The target is a DUF3016 domain-containing protein from a Verrucomicrobiota bacterium, possibly just one domain of it. Its site combines an exposed strand with neighbouring loops and helices rich in aromatic and charged residues.

Target sequence: MKTLSLWRNLLVPLASTIAISAFAGSASSGRVSSNTTAGPNVRIEFTNPKYFTDIRIHDFDEWKSAKIFGNEMMGALIPVVAKNAPGCTLTLQFTDIDLGGRYEPWKPQHSQIRYEHDYLPIRMTFNYTLTDSRGRVISQGTKSLLNALYLGWSSQGYYWENWDYLYYEKETLLKWAQQNVRA

The starting design is a 67-residue minibinder: MITVTVIARDKNGREITKTYQVDPSDDIDAFIDDVASSLLNEGFHAAIVTYRDESGKKHILRVRFYN

Backbone model:
């Protein structure tokens, strides 16, 4: 959701749904933190997916789609943060997402088929904060990532053999994280 | 006639390749949409569609499905 201070204000009844211990209420956690996805060393927030350029996945609404996106990005980021910044937590607050390609609403299956054209790049814009185990801010900033070359021939083999719906979005974010997330 | 090549893969690694002959007077975009819809309904998760138009320009289109 927000920074730690906003998180406190928003989730003061937090414990309500987000089982900090592993269990109890993944469903409750999802409801309280609908615009936040959290793992052991990564937290992903969204300001308002309904206003993002293109976050829709399949025929899900923007919030459900953002949740799917966030779970996938969190999973990809966890090992990078653990390696490059042990003991730290990376928080990303997405302010815009433009998935590669688009749905084409004039077509019969318009909400279920994403058409990937080379003129429709991946874009992601987010605020980031890296905090150490004591809660101190190690780095922070704002980033806008662009990948216009994701349909290039060199990446086609890996994509095809290791199918992952958000592979290129993950690769775009991981390139930034590998180079910029360090303690 | 325009030759359209479609390569599709499902999440289990099954890969198919199909070729189609499409009359240049037909709506090739609508044809590709019909193929993509069929692949979605058959449970594929990705496809690559390639063809050369009448001017010789190569077209490459990918589709992804959340299957």
């Amino acid at each position: 959701m927000k920074t730690l201070s906003l998180w406190r204000n928003l989730l003061v009844p937090l414990a309500s749904t987000i089982a900090i211990s592993a269990f109890a209420g993944s469903a409750s956690s999802g409801r309280v933190s609908s615009n936040t996805t959290a793992g052991p060393n990564v937290r992903i927030e969204f300001t308002n997916p309904k206003y993002f350029t293109d976050i829709r996945i399949h025929d899900f609404d923007e919030w459900k789609s953002a949740k799917i996106f966030g779970n996938e990005m969190m999973g990809a980021l966890i090992p990078v943060v653990a390696k490059n910044a042990p003991g730290c937590t990376l928080t990303l607050q997405f302010t815009d997402i433009d998935l590669g390609g688009r749905y084409e609403p004039w077509k019969p299956q318009h909400s279920q088929i994403r058409y990937e054209h080379d003129y429709l790049p991946i874009r992601m814009t987010f605020n980031y904060t890296l905090t150490d185990s004591r809660g101190r801010v190690i780095s922070q900033g704002t980033k806008s990532l662009l990948n216009a070359l994701y349909l290039g021939w060199s990446s086609q083999g890996y994509y095809w053999e290791n199918w992952d719906y958000l592979y290129y979005e993950k690769e775009t974010l991981l390139k930034w994280a590998q180079q910029n997330v360090r303690a | 006639m325009i030759t359209v090549t479609v390569i599709a893969r499902d999440k289990n690694g099954r890969e198919i390749t199909k070729t189609y002959q499409v009359d240049p007077s037909d709506d090739i975009d609508a044809f590709i949409d019909d193929v993509a819809s069929s692949l979605l309904n058959e449970g594929f998760h990705a496809a690559i569609v390639t063809y050369r138009d009448e001017s010789g320009k190569k077209h490459i289109l990918r589709v992804r499905f959340y299957n």

The binder's fourth strand pairs with the target strand running from I113 to H117, and its helix lies near target residues K107 to I113. Every structure and outcome here is computed, not measured. Each trial alters the binder and is compared with the baseline, the best design so far.

## Trial 1: position 62

Binder R62, on the fourth strand, forms a salt bridge and a backbone hydrogen bond with target E116 and touches L151, Y159 and Y168. How does R62->V look for binding?

Result: Promising; predicted binding improves, and this becomes the baseline. Valine keeps the backbone bond and the packing on E116, L151 and Y159. It suits a strand, and the lost salt bridge may be dispensable while binder R64 also pairs with E116.

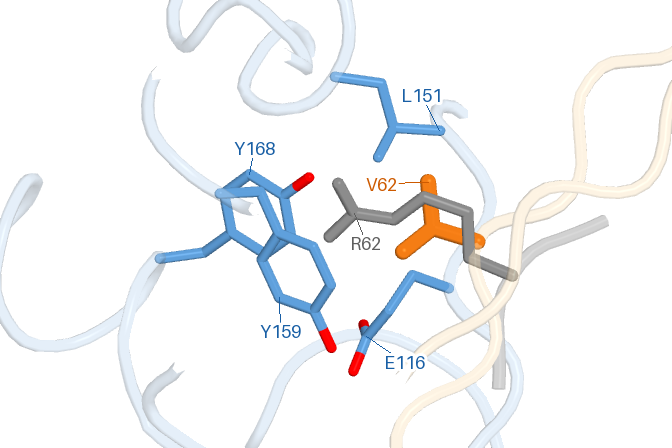
R62->V near target E116, L151, Y159 and Y168, with the old side chain gray, the new one orange and the target's residues blue. Each close-up shows one of several predicted models, with close polar atoms joined by dashes; only those that persist from model to model count as bonds in the text.

## Trial 2: position 33

D33, on the binder's helix, forms a salt bridge with target K107 and hydrogen bonds with H110 and Y115, but sits near the like-charged E104. Would D33->A be expected to raise or lower binding?

Result: Neither; predicted binding holds, and the baseline stays. Alanine touches only K107. Relief from E104 may offset the lost polar bonds.

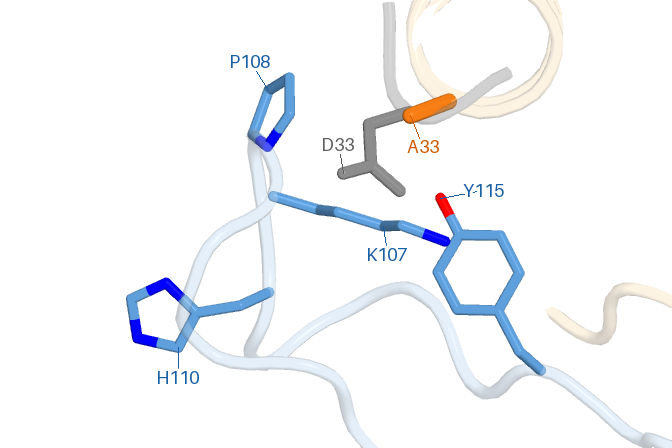
D33->A beside target K107, H110 and Y115.

## Trial 3: position 40

Binder L40, also on the helix, rests against target Q109, Q112 and I113. Could L40->I weaken the interaction?

Result: Yes, it is predicted to weaken it greatly. No reliable pose emerges, so there are no contacts to interpret. Isoleucine branches close to the backbone, which may suit this helical spot poorly.

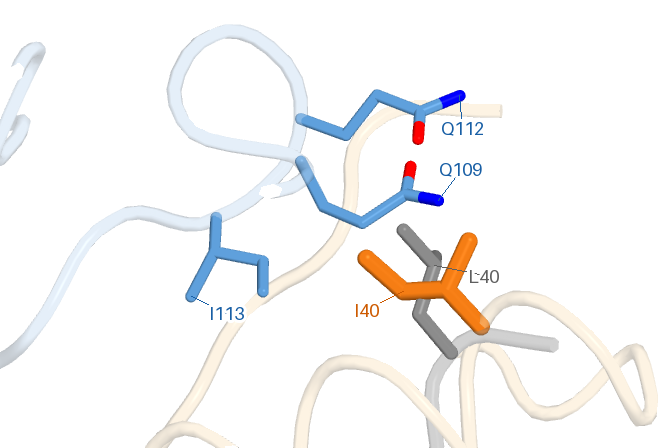
L40->I with target Q109, Q112 and I113.

## Trial 4: position 64

Binder R64, on the fourth strand, forms salt bridges with target E116 and E169 and hydrogen bonds to the G100 and Y165 backbones. It pairs with R114 through the backbone, bringing two positive side chains close. How does R64->I look?

Result: Promising; modelled binding improves, and the baseline now carries V62 and I64. Isoleucine preserves the strand pairing and packs against R114, E116, Y159 and Y165. Nonpolar packing without charge repulsion seems to outweigh the lost polar bonds.

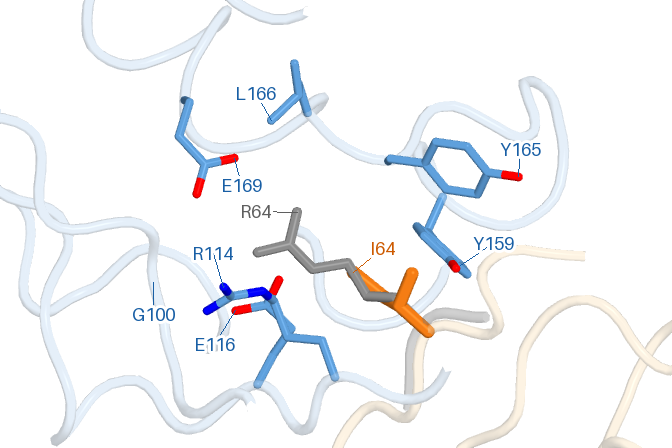
R64->I among target R114, E116, Y159, Y165 and E169.

## Trial 5: position 33

Binder D33 still engages target K107, H110 and Y115. Would D33->E be expected to raise or lower binding?

Result: Lower it, most likely. Glutamate touches H110 and Y115 but loses the hydrogen bonds to them, and its salt bridge moves to R102. Since alanine is tolerated, the extra length may be the problem.

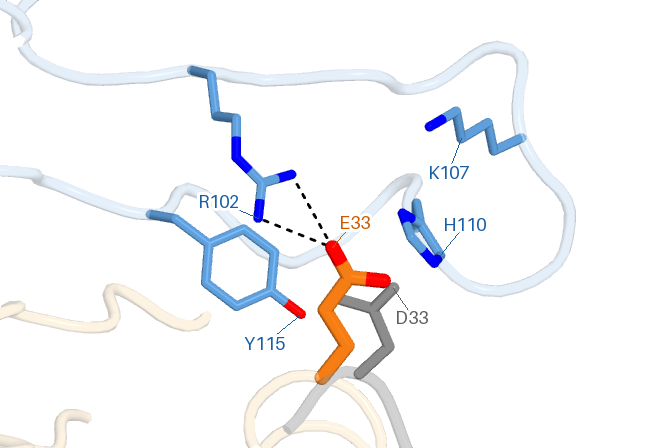
D33->E near target R102, K107, H110 and Y115.

## Trial 6: position 61

L61, on the binder's fourth strand, lies against target Y115 and H117. Could L61->V weaken the interaction?

Result: Yes, the prediction is weaker binding. Valine touches the same residues, though binder D33 loses contacts with K107 and H110. The shorter side chain may cover the two rings less well.

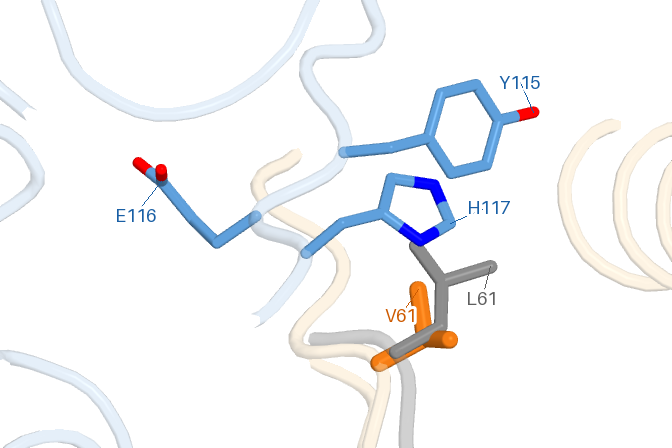
L61->V beside target Y115, E116 and H117.

## Trial 7: position 65

Binder F65, further along that strand, contacts target I113. How does F65->L look for binding?

Result: Poor; computed binding deteriorates. Leucine still reaches I113, but several binder contacts elsewhere disappear. The larger ring may help seat the surrounding interface.

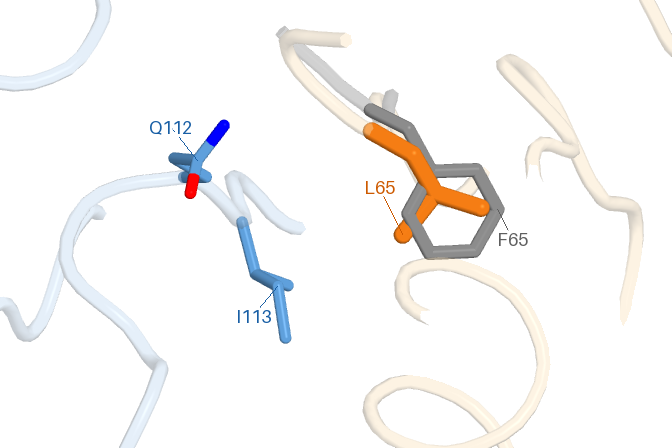
F65->L with target Q112 and I113.

## Trial 8: position 7

I7, on the binder's first strand, touches target W160. Would I7->V be expected to raise or lower binding?

Result: Neither; it would likely leave binding unchanged, and I7 stays. Valine also meets W160, so the extra carbon appears to add little.

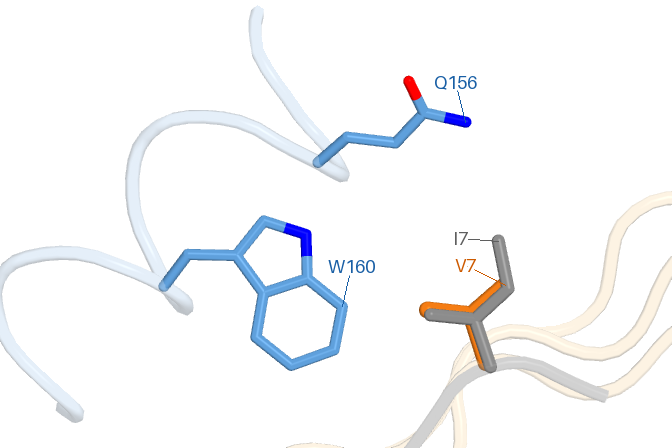
I7->V near target Q156 and W160.

## Trial 9: position 37

S37, on the binder's helix, sits against target Q109. Could S37->A weaken the interaction?

Result: Unlikely; predicted binding stays similar, and the baseline keeps serine. Alanine retains the Q109 contact, suggesting the hydroxyl matters little here.

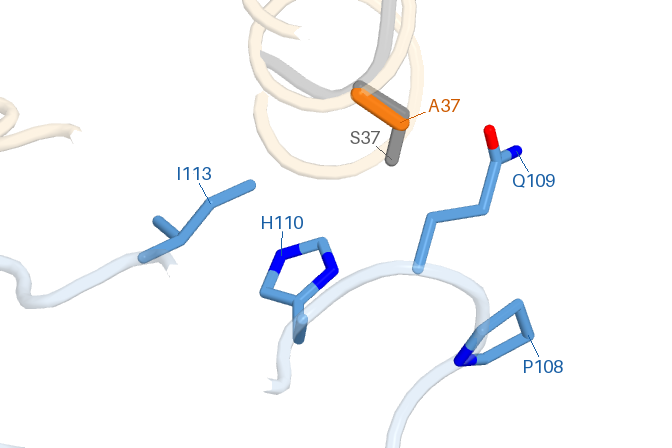
S37->A beside target P108, Q109 and H110.

## Trial 10: position 40

In this baseline, binder L40 contacts target Q112 and I113. How does L40->S look?

Result: Poor; predicted binding drops. Serine touches only I113, and binder Y66 loses a hydrogen bond to Q112. With isoleucine also disfavored, this spot seems to need leucine's shape as well as nonpolar bulk.

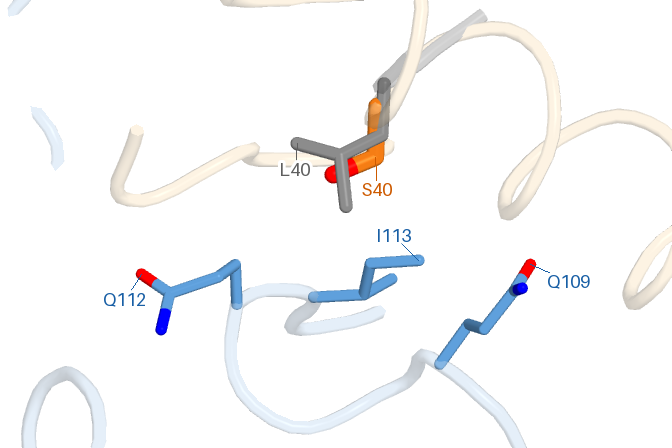
L40->S with target Q109, Q112 and I113.

## Trial 11: position 66

Y66, just past the binder's fourth strand, nestles among target I57, H58, Y103, Q112, R114 and Y165, and hydrogen bonds to H58, Q112 and R114. Would Y66->F be expected to raise or lower binding?

Result: Lower it, and by a large predicted margin. Phenylalanine keeps only its packing on H58 and Q112 and its bonds to Q112. The hydroxyl may help anchor the ring in this pocket.

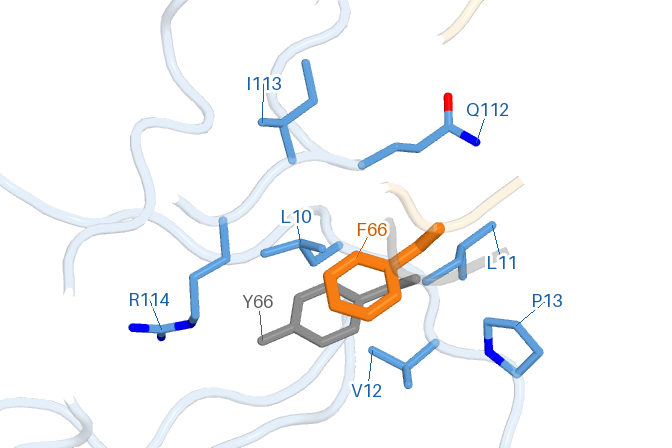
Y66->F near target Q112, I113 and R114.

## Trial 12: positions 9 and 46

Binder R9, on the first strand, touches target W160 and hydrogen bonds to its backbone, while A46, on the third, meets Y159 and W160. Could R9->W with A46->V weaken the interaction?

Result: Yes, severely, according to the prediction. The binder shifts, with W9 on target W160 and V46 on W163, and D33 loses its salt bridge to K107. Added bulk may crowd this face, but neither substitution can be singled out.

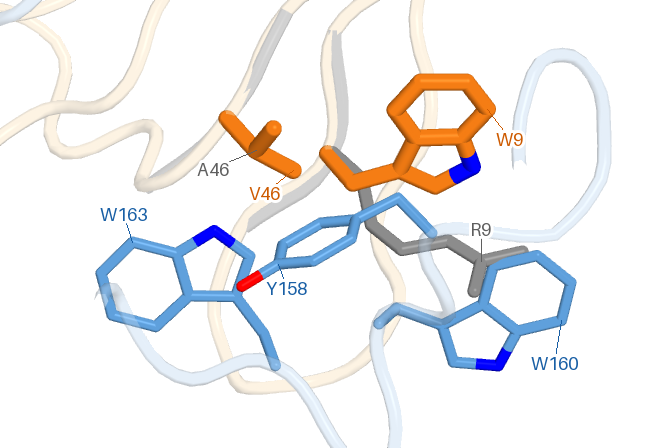
R9->W and A46->V near target Y158, W160 and W163, with the old binder laid onto the new pose.

## Trial 13: position 47

A47, on the binder's third strand, only grazes target W160. How does A47->G look for binding?

Result: Very poor; modelled binding falls sharply. Glycine is just as peripheral, so direct contact does not explain this. Its flexibility may loosen the binder's sheet.

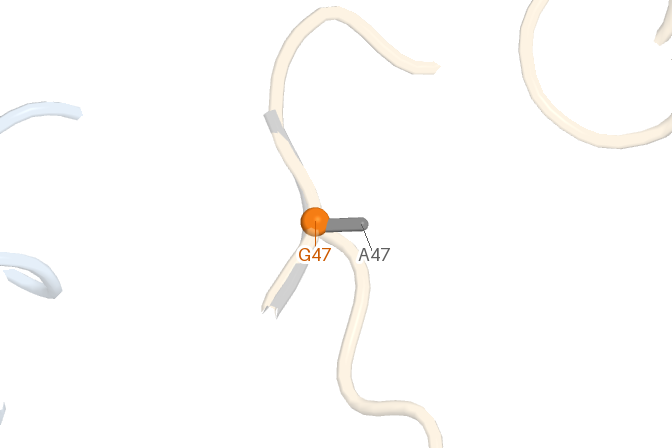
A47->G, with the old binder laid onto the new pose and no target residue close enough to draw.

## Trial 14: positions 33 and 62

Binder D33 bonds to target K107, H110 and Y115, while V62 contacts E116 and L151. Would D33->A with V62->R be expected to raise or lower binding?

Result: Raise it, most likely, and both join I64 in the baseline. The pose shifts, A33 touches K107, and binder D29 takes over the salt bridge to it. R62 forms a salt bridge with target E116, packs on Y168 and hydrogen bonds to the D164 and Y165 backbones.

Arginine may be more useful here now that R64 is gone. However, neither substitution is tested alone on this background, so the credit belongs to the pair.

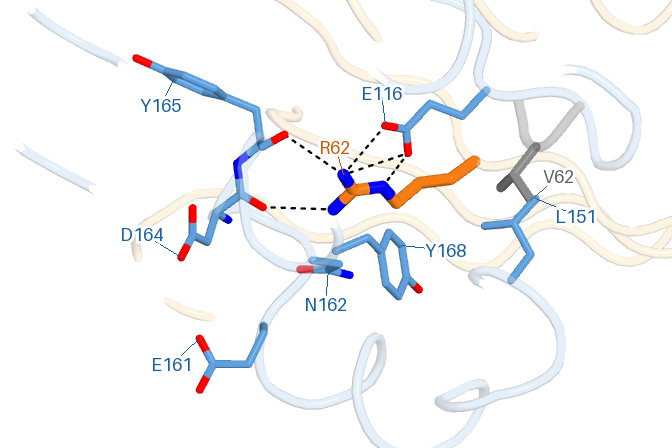
V62->R among target E116, L151, D164, Y165 and Y168.

## Trial 15: positions 59 and 66

H59, on the binder's fourth strand, brushes target D118, while Y66 contacts H58, Y103, Q112 and Y165. Could H59->F with Y66->F weaken the interaction?

Result: Yes, a large loss is predicted. F59 finds no consistent partner, and F66 keeps its packing but loses one hydrogen bond to Q112. The contacts explain little, and although trial 11 makes Y66->F a suspect, H59->F may contribute.

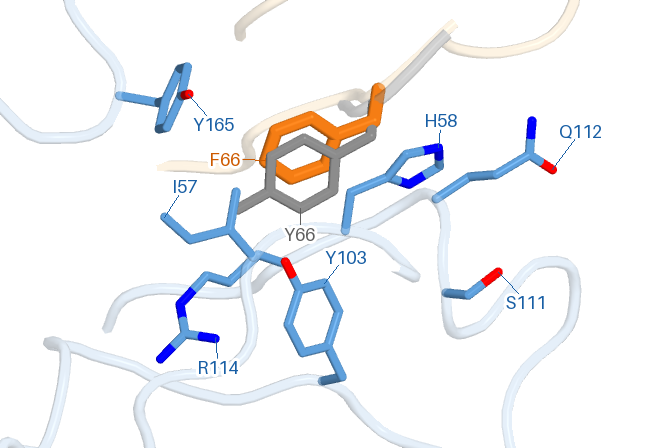
Y66->F among target I57, H58, Y103, Q112 and Y165.

## Trial 16: positions 11 and 62

K11, in a binder loop, makes marginal contact with target W163, while R62 engages E116, D164, Y165 and Y168. How does K11->F with R62->F look?

Result: Very poor; computed binding deteriorates markedly. F11 stays peripheral. F62 packs on target E116, L151, Y159 and Y168 but gives up arginine's side-chain bonds. That loss is a plausible cause, though K11->F cannot be excluded.

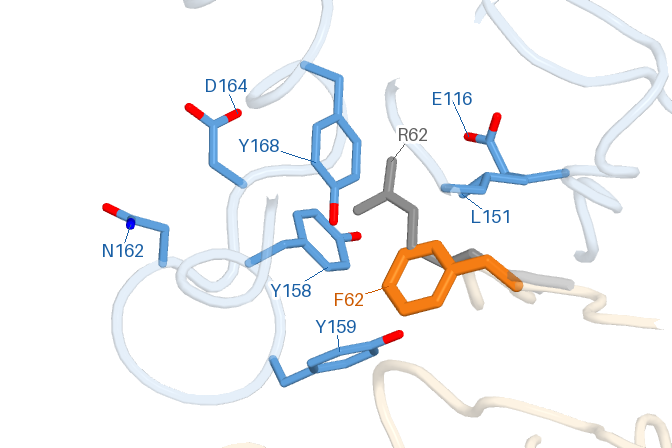
R62->F near target E116, L151, Y159 and Y168.

## Trial 17: position 64

Binder I64 pairs with the backbone of target R114 and packs on R114, E116 and Y165. Would I64->P be expected to raise or lower binding?

Result: Lower it drastically, in the prediction, which yields no dependable pose. Proline lacks a backbone NH and fits strands badly, so it probably disrupts the pairing.

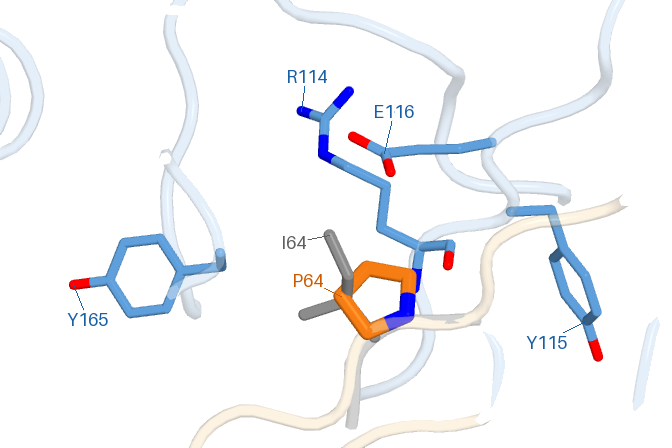
I64->P beside target R114, Y115, E116 and Y165, with the variant laid onto the earlier design's pose.

## What the target wants

The best design comes from trial 14 and differs from the start by D33->A and R64->I. It is predicted to bind far better, with a confidently modelled interface.

Final sequence: MITVTVIARDKNGREITKTYQVDPSDDIDAFIADVASSLLNEGFHAAIVTYRDESGKKHILRVIFYN

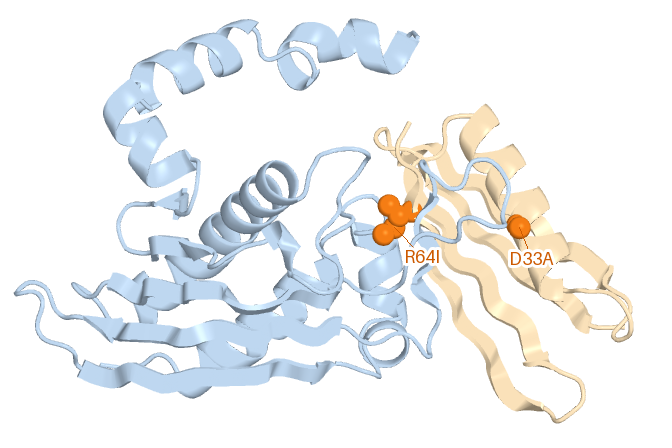
The final complex, with the target pale blue, the binder pale orange and side chains that differ from the start as orange spheres.

The predictions favor an intact fourth strand, with binder positions 62 and 64 paired to the backbones of target E116 and R114. Position 64 prefers nonpolar isoleucine to arginine. Position 62 seems to depend on context: valine does better beside R64, while arginine does well with I64 and A33.

Around this strand, the predictions favor binder L61 against target H117, F65 against I113, L40 against Q112 and I113, and Y66 in the pocket formed by H58, Y103 and Y165. Binder positions 7, 33 and 37 tolerate slightly smaller side chains.

They disfavor shrinking 40, 61 or 65, isoleucine at 40, glutamate at 33 and removing the hydroxyl at 66. Glycine at 47, proline at 64 and the paired bulky substitutions at 9 and 46 or at 11 and 62 are also predicted to be costly.